Biochemist: Which residue stands out at this site?

Structural biologist: An arginine on a target helix, held by an antibody glutamate and flanked by tyrosine and leucine. The target is an Xcc1710-like domain-containing protein from Alcaligenaceae, and the binder is an antibody Fv. Nothing here is measured: structures and binding effects alike are computed.

Biochemist: Here are the sequences, numbered sequentially along each chain.

Target: MRLHVDSNPNANTITAYGSGYLDINKVRHDYAVTFGTSGTVERWPVTSVDDINADALAQASKDQPEVLLIGTGSRQRFLTGPLIKPLLKAGIGVEVMTTQAAARTFNILVAEGRRVRIALIPEQDA

Starting Fv: VH: QVQLKQSGAELMKPGASVKISCKATGYSFSIYYMEWVKQRPGHGLEWIGEILPKIDLINYNEKFKGKATLTADTSSNTAYMQLSSLTSEDSAVYYCARLFISLRRRKLEFPFDFWGQGTSVTVSS VL: DIQLTQSPASLSASVGETVTITCRASGNIGNYLAWYQQKQGKSPQLLVYNANSLEDGVPSRFSGSGSGTQYSLKINSLQPEDFGNYYCQHIAGNPLTFGGGTKLELK

This is the structural model for those sequences.
């Protein structure tokens, strides 16, 4: 079990996060964001997990990634089966976890050369 | 072959600081998280925090903020943990471990798949 | 914080018996749970990840199961080398947490 992966200079990297913010490529965002392994970091029009609808997921999962990672903030939250089902039918894996876990996962998967997308809600105040 | 080799046992006095090293070989050190874990008899395993060396991204367990400081040196493939203001409660075995994340059949896999041999810290009082 | 409660805290068993160790999470962890074995004087070793996936080289007598907040590690037909400590761990939140451990001893 061994993988040597050189860094991709054009890859997006989640460089920091904390209460109310996310730094992507050292640029601070105090709102939810969605982006892939490379390309533009987009605003995601979601404030909480309850705001996630089919259109938000369509934006987050564009370009047919192997998996969409969803960071739900400081606590583990869930999406309903019917909401996820269209992505599964399109062959896209969906992993829902805390924002910190999603960020950790994204940085590693990108370093491994995988095609992934992520959508992150900033952590809420403790 | 992945190997994590930690520095040797430390006998320390209260109030002192100690720095534990974890040298990695056999993989691309800078692009994987290094985890730190404390083990005291009767207290099991406690996660201290993690560092992603390439960008110096550090996450701490809130319990260890101010106690532990994580750093990494990518030129020597070595992660470090410094413990400050030592007390008897800091006497423990400390492990480094690699977090490996893999995506197979569109499902994530999250093991701490390789662990260092442990570093015993004993604080006399 | 998500807490993991392991039970039993200790267990005595004979070679050839089947044992089950449980791990209860204080919140749903989405199957992001691992099991580790730690023999005396050694570092932990990964047994199971993703709740039910066996790490390469782990004997098939080990199995993980569960979902949501309830998880188990089962060891069929115990062997002498299986005695030691067992820990569950989640990677679903922050901080990452371990269960309190289960000591498996030869009866």
């Amino acid at each position: 079990m061994r993988l040597h992966v050189d860094s991709n200079p054009n890859a997006n990297t989640i460089t920091a996060y904390g209460s109310g913010y996310l730094d992507i490529n050292k640029v601070r965002h105090d709102y939810a964001v969605t982006f892939g392994t490379s390309g533009t970091v987009e605003r995601w029009p979601v404030t909480s997990v309850d705001d996630i609808n089919a259109d938000a997921l369509a934006q987050a999962s564009k370009d047919q990634p192997e998996v969409l990672l969803i960071g739900t903030g400081s606590r583990q939250r869930f999406l309903t089966g019917p909401l996820i089902k269209p992505l599964l039918k399109a062959g896209i894996g969906v992993e829902v976890m805390t924002t910190q876990a999603a960020a950790r996962t994204f940085n590693i998967l990108v370093a491994e050369g995988r095609r992934v997308r992520i959508a992150l809600i900033p952590e809420q105040d403790a | 072959q992945v190997q994590l080799k930690q520095s040797g046992a430390e006998l320390m006095k209260p109030g002192a600081s100690v720095k534990i090293s974890c040298k990695a070989t056999g993989y691309s050190f800078s692009i994987y998280y290094m985890e730190w874990v404390k083990q005291r008899p009767g207290h099991g395993l406690e996660w201290i925090g993690e560092i992603l060396p390439k960008i110096d991204l550090i996450n701490y367990n809130e319990k260890f903020k101010g106690k532990a400081t994580l750093t990494a040196d990518t030129s020597s493939n070595t992660a470090y943990m410094q413990l400050s203001s030592l007390t008897s409660e800091d006497s423990a075995v400390y492990y480094c471990a690699r977090l490996f994340i893999s995506l197979r059949r569109r499902k994530l896999e999250f093991p701490f798949d390789f662990w260092g041999q442990g570093t015993s810290v004993t604080v006399s009082s | 914080d998500i807490q993991l409660t392991q039970s039993p805290a200790s267990l005595s068993a004979s070679v050839g018996e089947t044992v089950t160790i449980t791990c209860r999470a204080s919140g749903n962890i989405g199957n992001y749970l691992a099991w580790y074995q730690q023999k005396q004087g050694k570092s932990p070793q990964l047994l199971v990840y993703n709740a039910n996936s066996l790490e390469d080289g782990v004997p098939s007598r080990f199995s993980g199961s569960g979902s949501g907040t309830q998880y188990s590690l089962k060891i069929n037909s115990l062997q002498p080398e299986d005695f030691g400590n067992y820990y569950c761990q989640h990677i679903a939140g922050n901080p990452l947490t371990f269960g309190g451990g289960t000591k498996l001893e030869l009866k």

Residues marked VH or VL are the antibody's, and the rest are the target's, so that arginine is Arg104. Each design is compared with the incumbent, the best so far. What does VH Ser28Gly do?

Structural biologist: Predicted binding is about the same. VH Ser28, in CDR-H1, only grazes Val5, and glycine makes no lasting contact, so there seems little to lose. The starting Fv remains the incumbent.

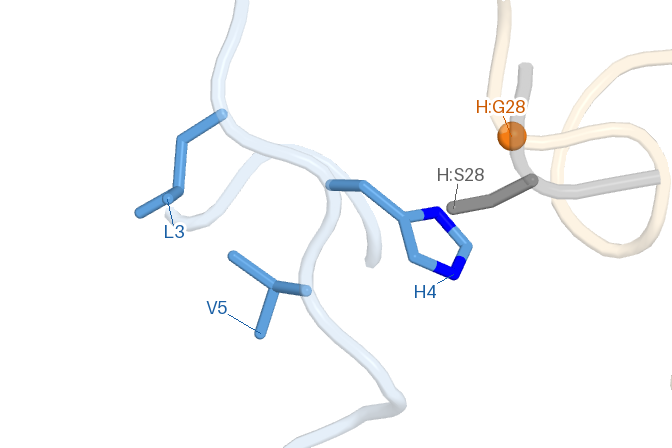
VH Ser28Gly near Leu3, His4 and Val5, with the old side chain gray, the new one orange and target residues blue. The close-ups each come from a single predicted structure, whose polar contacts are dashed; only those that persist from model to model count as bonds in the text.

Biochemist: And VH Ile55Asn, in CDR-H2?

Structural biologist: It is predicted to bind about as tightly, and is not kept. Isoleucine rests against Thr13, whereas asparagine hydrogen-bonds to the Ile14 backbone. A polar contact apparently substitutes for a nonpolar one at this target loop.

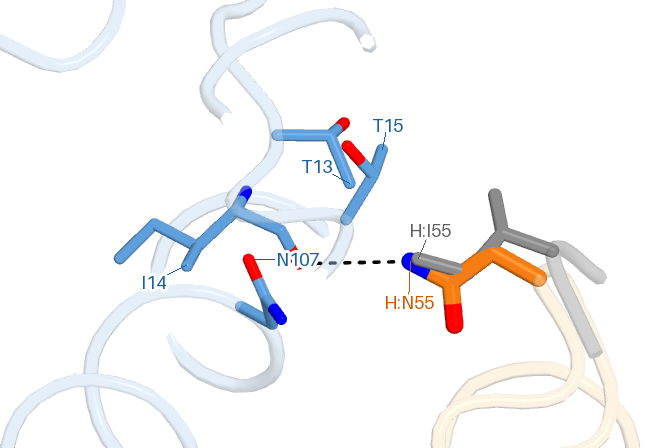
VH Ile55Asn with Thr13, Ile14, Thr15 and Asn107.

Biochemist: What about VH Asn59Phe, in the same CDR?

Structural biologist: Predicted affinity hardly moves. Asparagine both touches Tyr17 and hydrogen-bonds to it. Phenylalanine cannot make that bond but lies against the tyrosine, and aromatic packing may make up the difference. The incumbent stays.

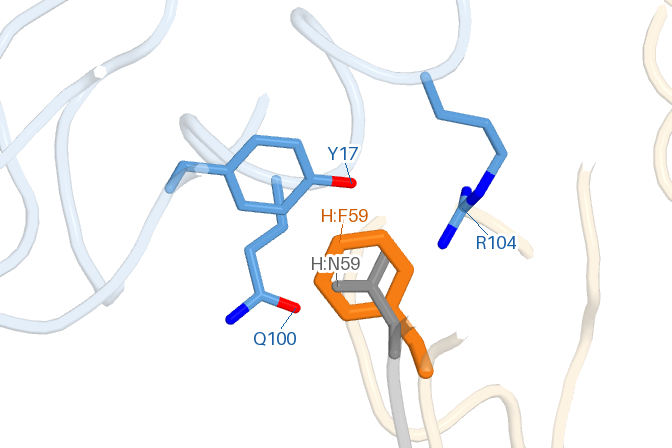
VH Asn59Phe with Tyr17, Gln100 and Arg104.

Biochemist: How does VH Arg106Lys + VL Tyr32Asn fare?

Structural biologist: The pair is predicted to bind more weakly and is dropped. In CDR-H3, arginine hydrogen-bonds to the backbones of Glu66 and Gly91; lysine keeps the Gly91 bond and just leans on Glu66. In CDR-L1, tyrosine hydrogen-bonds to Glu95 and packs against it and Met97, while the shorter asparagine has no steady partner. Either loss could matter.

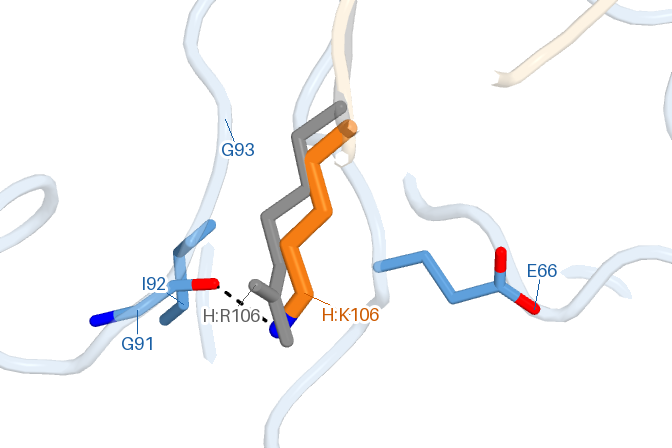
VH Arg106Lys with Glu66, Gly91, Ile92 and Gly93.

Biochemist: And VH Arg106Lys + VL Pro95Val?

Structural biologist: This design is predicted to bind more tightly and becomes the incumbent. Lysine packs against Gly91 without the arginine's hydrogen bonds, and neither residue at VL 95, in CDR-L3, holds the target. Nearby, the VL Gly93 backbone gains a bond to Arg104, VL Tyr32 gains one to the Val96 backbone, and VL Asn94 switches its bond from Gln100 to Thr98. VH Ile55 loses Thr13.

Removing proline may let CDR-L3 settle differently, though neither swap is tested alone. Since lysine appears in both pairs, the previous setback probably reflects the lost tyrosine.

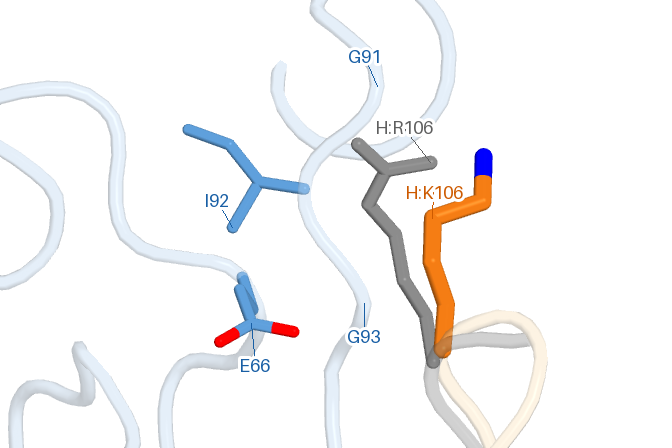
VH Arg106Lys beside Glu66, Gly91, Ile92 and Gly93.

Biochemist: What happens with VH Leu57Pro + VH Leu103Val?

Structural biologist: It is predicted to bind far more weakly, so the incumbent stands. VH Leu57 skims Ile14 through Tyr17 and Asn107. VH Leu103, in CDR-H3, nestles against Glu66, Val67 and Arg114, with a backbone hydrogen bond to Arg114. The variant has no reliable docked arrangement from which to read new contacts. Proline might distort CDR-H2 and valine might fit poorly, but this pair cannot separate the two.

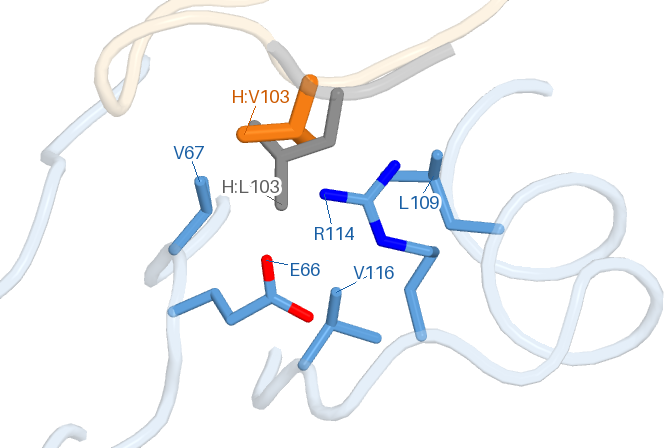
VH Leu103Val with Glu66, Val67, Leu109, Arg114 and Val116.

Biochemist: What of VH Tyr32Arg, in CDR-H1?

Structural biologist: The prediction is essentially unchanged, and tyrosine stays. It packs against Ile108 and Glu112 and hydrogen-bonds to the latter. Arginine forms a salt bridge with Glu112 but gives up the packing, while VL Tyr32 loses its Val96 bond and VL Leu96 its contact with Arg104. The charge pairing seems only to offset those losses.

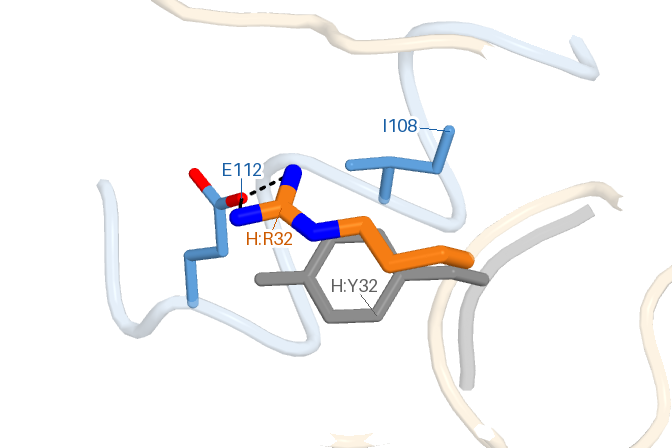
VH Tyr32Arg with Ile108 and Glu112.

Biochemist: How about VH Leu99Met + VH Leu103Val, both in CDR-H3?

Structural biologist: Together they are predicted to bind more weakly, and neither is kept. Methionine lies against Arg104 as leucine does. Valine retains Val67 and the backbone bond to Arg114 and picks up Leu109, but no longer packs against Glu66 or Arg114. Its shorter reach is a plausible cause, although methionine may contribute. Valine does dock here, which hints that proline drove the earlier collapse.

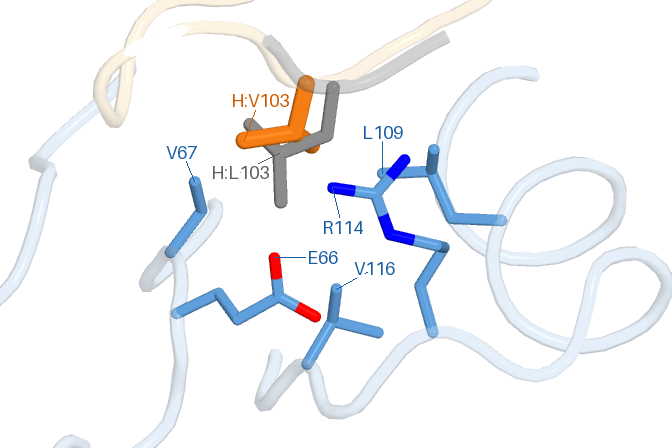
VH Leu103Val among Glu66, Val67, Leu109, Arg114 and Val116.

Biochemist: And VL Asn94Gln?

Structural biologist: The longer amide is predicted to bind more weakly, so asparagine remains. In the incumbent it hydrogen-bonds to Thr98 and Glu123 and touches Gln100. Glutamine keeps Glu123 and Gln100 and reaches Ser74, but loses the Thr98 bond, perhaps by overshooting it. A new salt bridge between VH Lys54 and Asp6 apparently does not compensate.

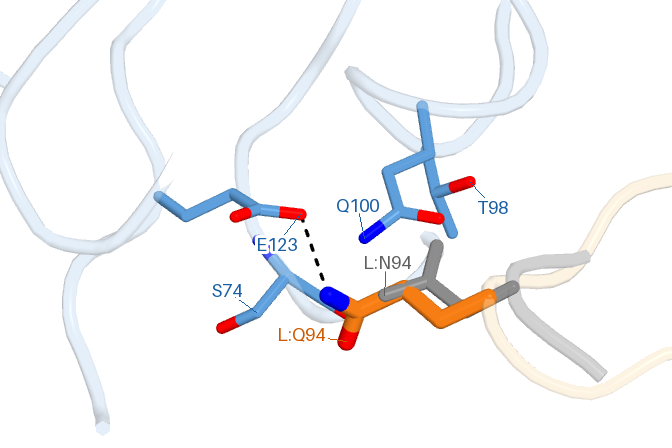
VL Asn94Gln with Ser74, Thr98, Gln100 and Glu123.

Biochemist: What comes of VH Lys54Arg, in CDR-H2?

Structural biologist: Arginine is predicted to bind more tightly, giving a new incumbent. Lysine has no settled contact, whereas arginine lies against Asp6, and neighbouring VH Ile55 regains Thr13. The charge is the same, so the gain may come from the longer reach and broad, flat guanidinium group.

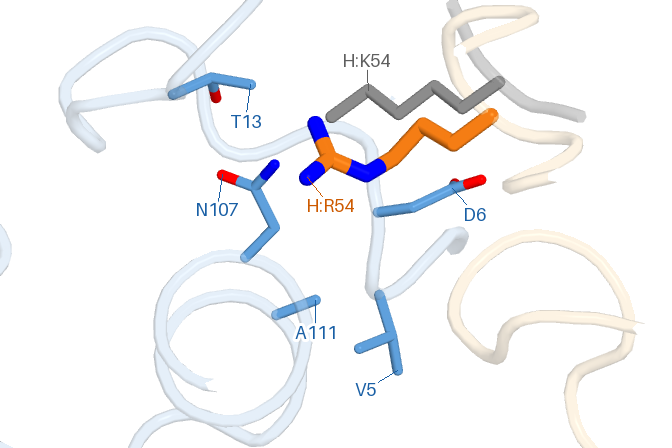
VH Lys54Arg with Val5, Asp6, Thr13, Asn107 and Ala111.

Biochemist: And VH Pro111Met, in CDR-H3?

Structural biologist: It too is predicted to bind more tightly and is carried forward. Neither residue makes steady contact with the target. Elsewhere, VH Arg54 gains hydrogen bonds to Thr13 and the Asn107 backbone, while VH Ile101 leaves Leu109 and VL Tyr32 loses a contact with Gln76. The effect looks indirect, perhaps through loop shape, and the contacts do not establish its cause.

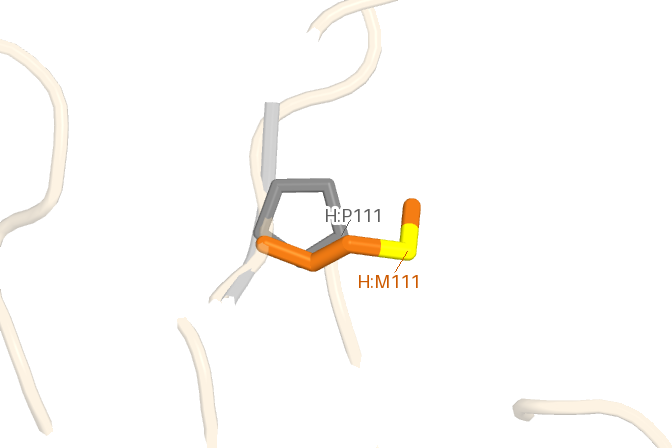
VH Pro111Met, with no target residue near enough to draw.

Biochemist: What does VH Leu99Arg do?

Structural biologist: That design is predicted to bind far more weakly and is discarded. Leucine offers Arg104 a neutral surface to lie against; arginine puts another positive charge beside it, making repulsion the likely explanation. VH Arg54 also loses its bonds to Thr13 and Asn107. New bonds from VH Thr74 to Arg2 and from the VL Asn94 backbone to Arg104 do not rescue it.

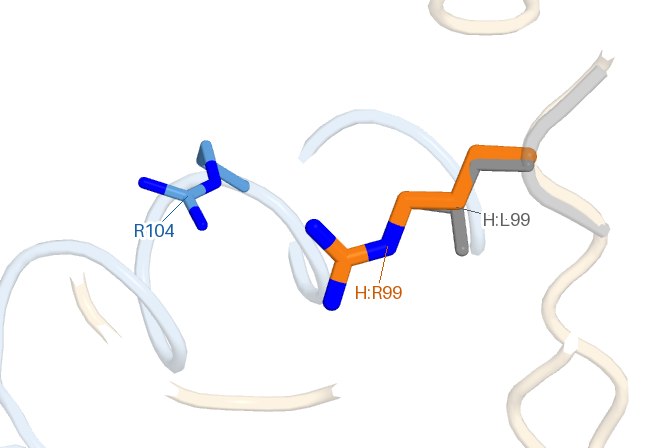
VH Leu99Arg next to Arg104.

Biochemist: How does VH Ile55Val compare?

Structural biologist: It comes out level in predicted binding, so isoleucine stays. Valine keeps Thr13 and adds Thr15. VH Leu99 picks up Ile108, while VH Leu108 loses its backbone bond to Glu95. Together with the asparagine result, this suggests a tolerant position.

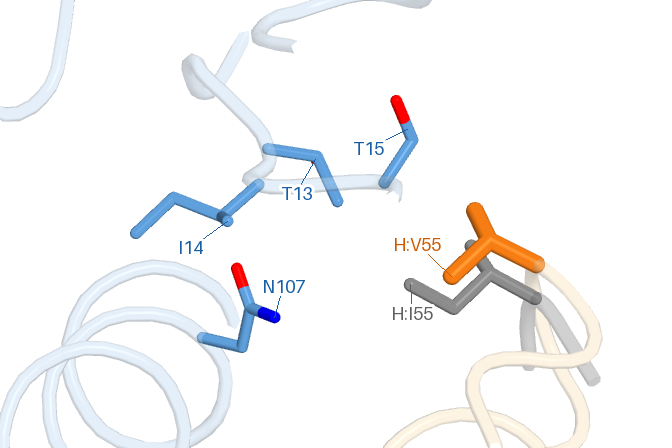
VH Ile55Val with Thr13, Ile14, Thr15 and Asn107.

Biochemist: And VH Asn59Phe + VH Lys106Leu?

Structural biologist: There is no appreciable change in predicted affinity, and the incumbent holds. Phenylalanine again trades the Tyr17 hydrogen bond for packing. Leucine gives up the bond that lysine now makes to the Gly91 backbone, but covers Gly91 and Gly93. The VL Asn94 backbone gains bonds to Gln100 and Arg104, VL Leu96 meets Arg104, and VH Leu108 leaves Thr105. Positive charge at VH 106 appears dispensable, at least in this pairing.

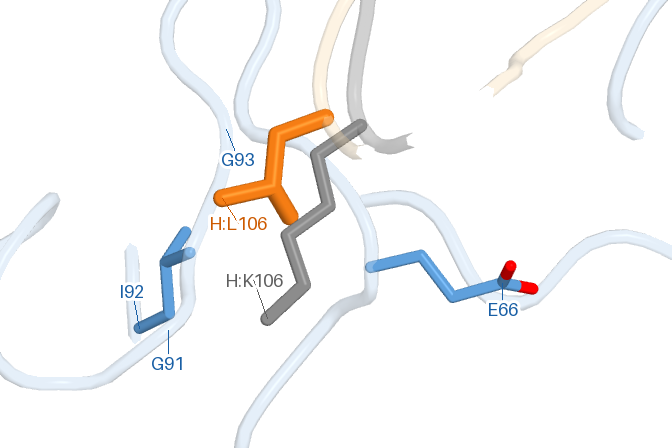
VH Lys106Leu with Glu66, Gly91, Ile92 and Gly93.

Biochemist: What about VH Ile101Leu, in CDR-H3?

Structural biologist: The two isomers are predicted to bind about equally, and isoleucine is retained. Both sit against Thr105 and Ile108 on the helix, and leucine also reaches Leu109. This largely nonpolar patch seems content with either shape.

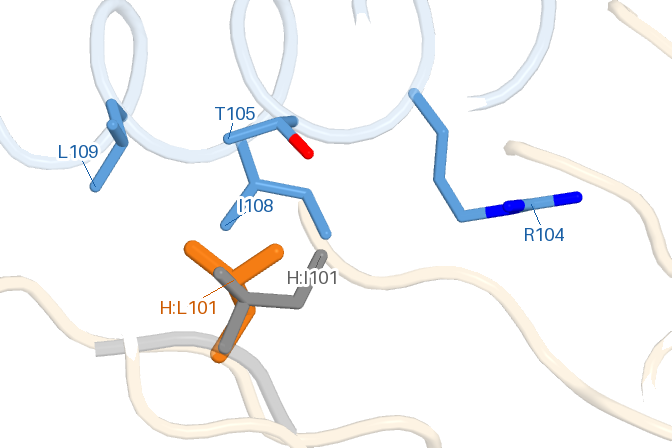
VH Ile101Leu with Arg104, Thr105, Ile108 and Leu109.

Biochemist: And VH Ser28Gln?

Structural biologist: Predicted binding is much as before, and the swap is not adopted. Serine brushes Arg2 and Val5, glutamine finds no stable partner, and VH Arg54 loses its Asn107 bond. As with glycine, this position seems to contribute little.

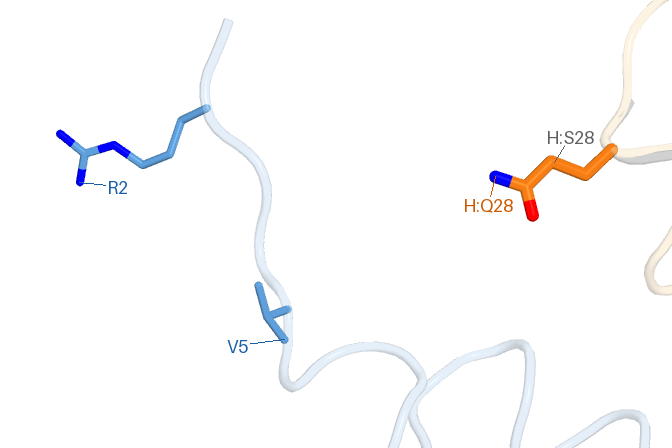
VH Ser28Gln near Arg2 and Val5.

Biochemist: Which design is best overall?

Structural biologist: The one carrying VH Lys54Arg + VH Arg106Lys + VH Pro111Met + VL Pro95Val. It is predicted to bind far more tightly than the starting Fv, with a confidently modelled interface.

Final Fv: VH: QVQLKQSGAELMKPGASVKISCKATGYSFSIYYMEWVKQRPGHGLEWIGEILPRIDLINYNEKFKGKATLTADTSSNTAYMQLSSLTSEDSAVYYCARLFISLRRKKLEFMFDFWGQGTSVTVSS VL: DIQLTQSPASLSASVGETVTITCRASGNIGNYLAWYQQKQGKSPQLLVYNANSLEDGVPSRFSGSGSGTQYSLKINSLQPEDFGNYYCQHIAGNVLTFGGGTKLELK

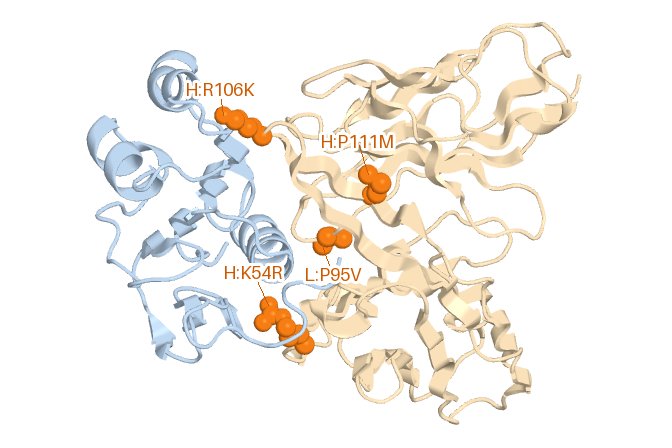
The whole final complex, with the target pale blue, the binder pale orange and side chains that differ from the start as orange spheres.

Biochemist: So what does this target want from a binder?

Structural biologist: The predictions favor surrounding Arg104 with an acid at VH Glu50, neutral packing from VH Tyr33 and VH Leu99, and a backbone hydrogen bond from VL Gly93. Along that helix, Thr105 and Ile108 take an aliphatic side chain at VH 101. Beside it, leucine at VH 103 fits against Glu66, Val67 and Arg114.

Around this core, they favor arginine at VH 54 to reach Thr13 and Asn107, tyrosine at VL 32 for Glu95, and the short amide of VL Asn94 for Thr98. Replacing proline helps at VH 111 and possibly at VL 95, apparently indirectly. VH 28, 32, 55 and 59 tolerate the alternatives tried.

Above all, the predictions argue against a positive charge at VH 99, next to Arg104, and they also disfavor lengthening VL Asn94. On the weaker evidence of paired swaps, avoid proline at VH 57 and shorter side chains at VH 103 or VL 32.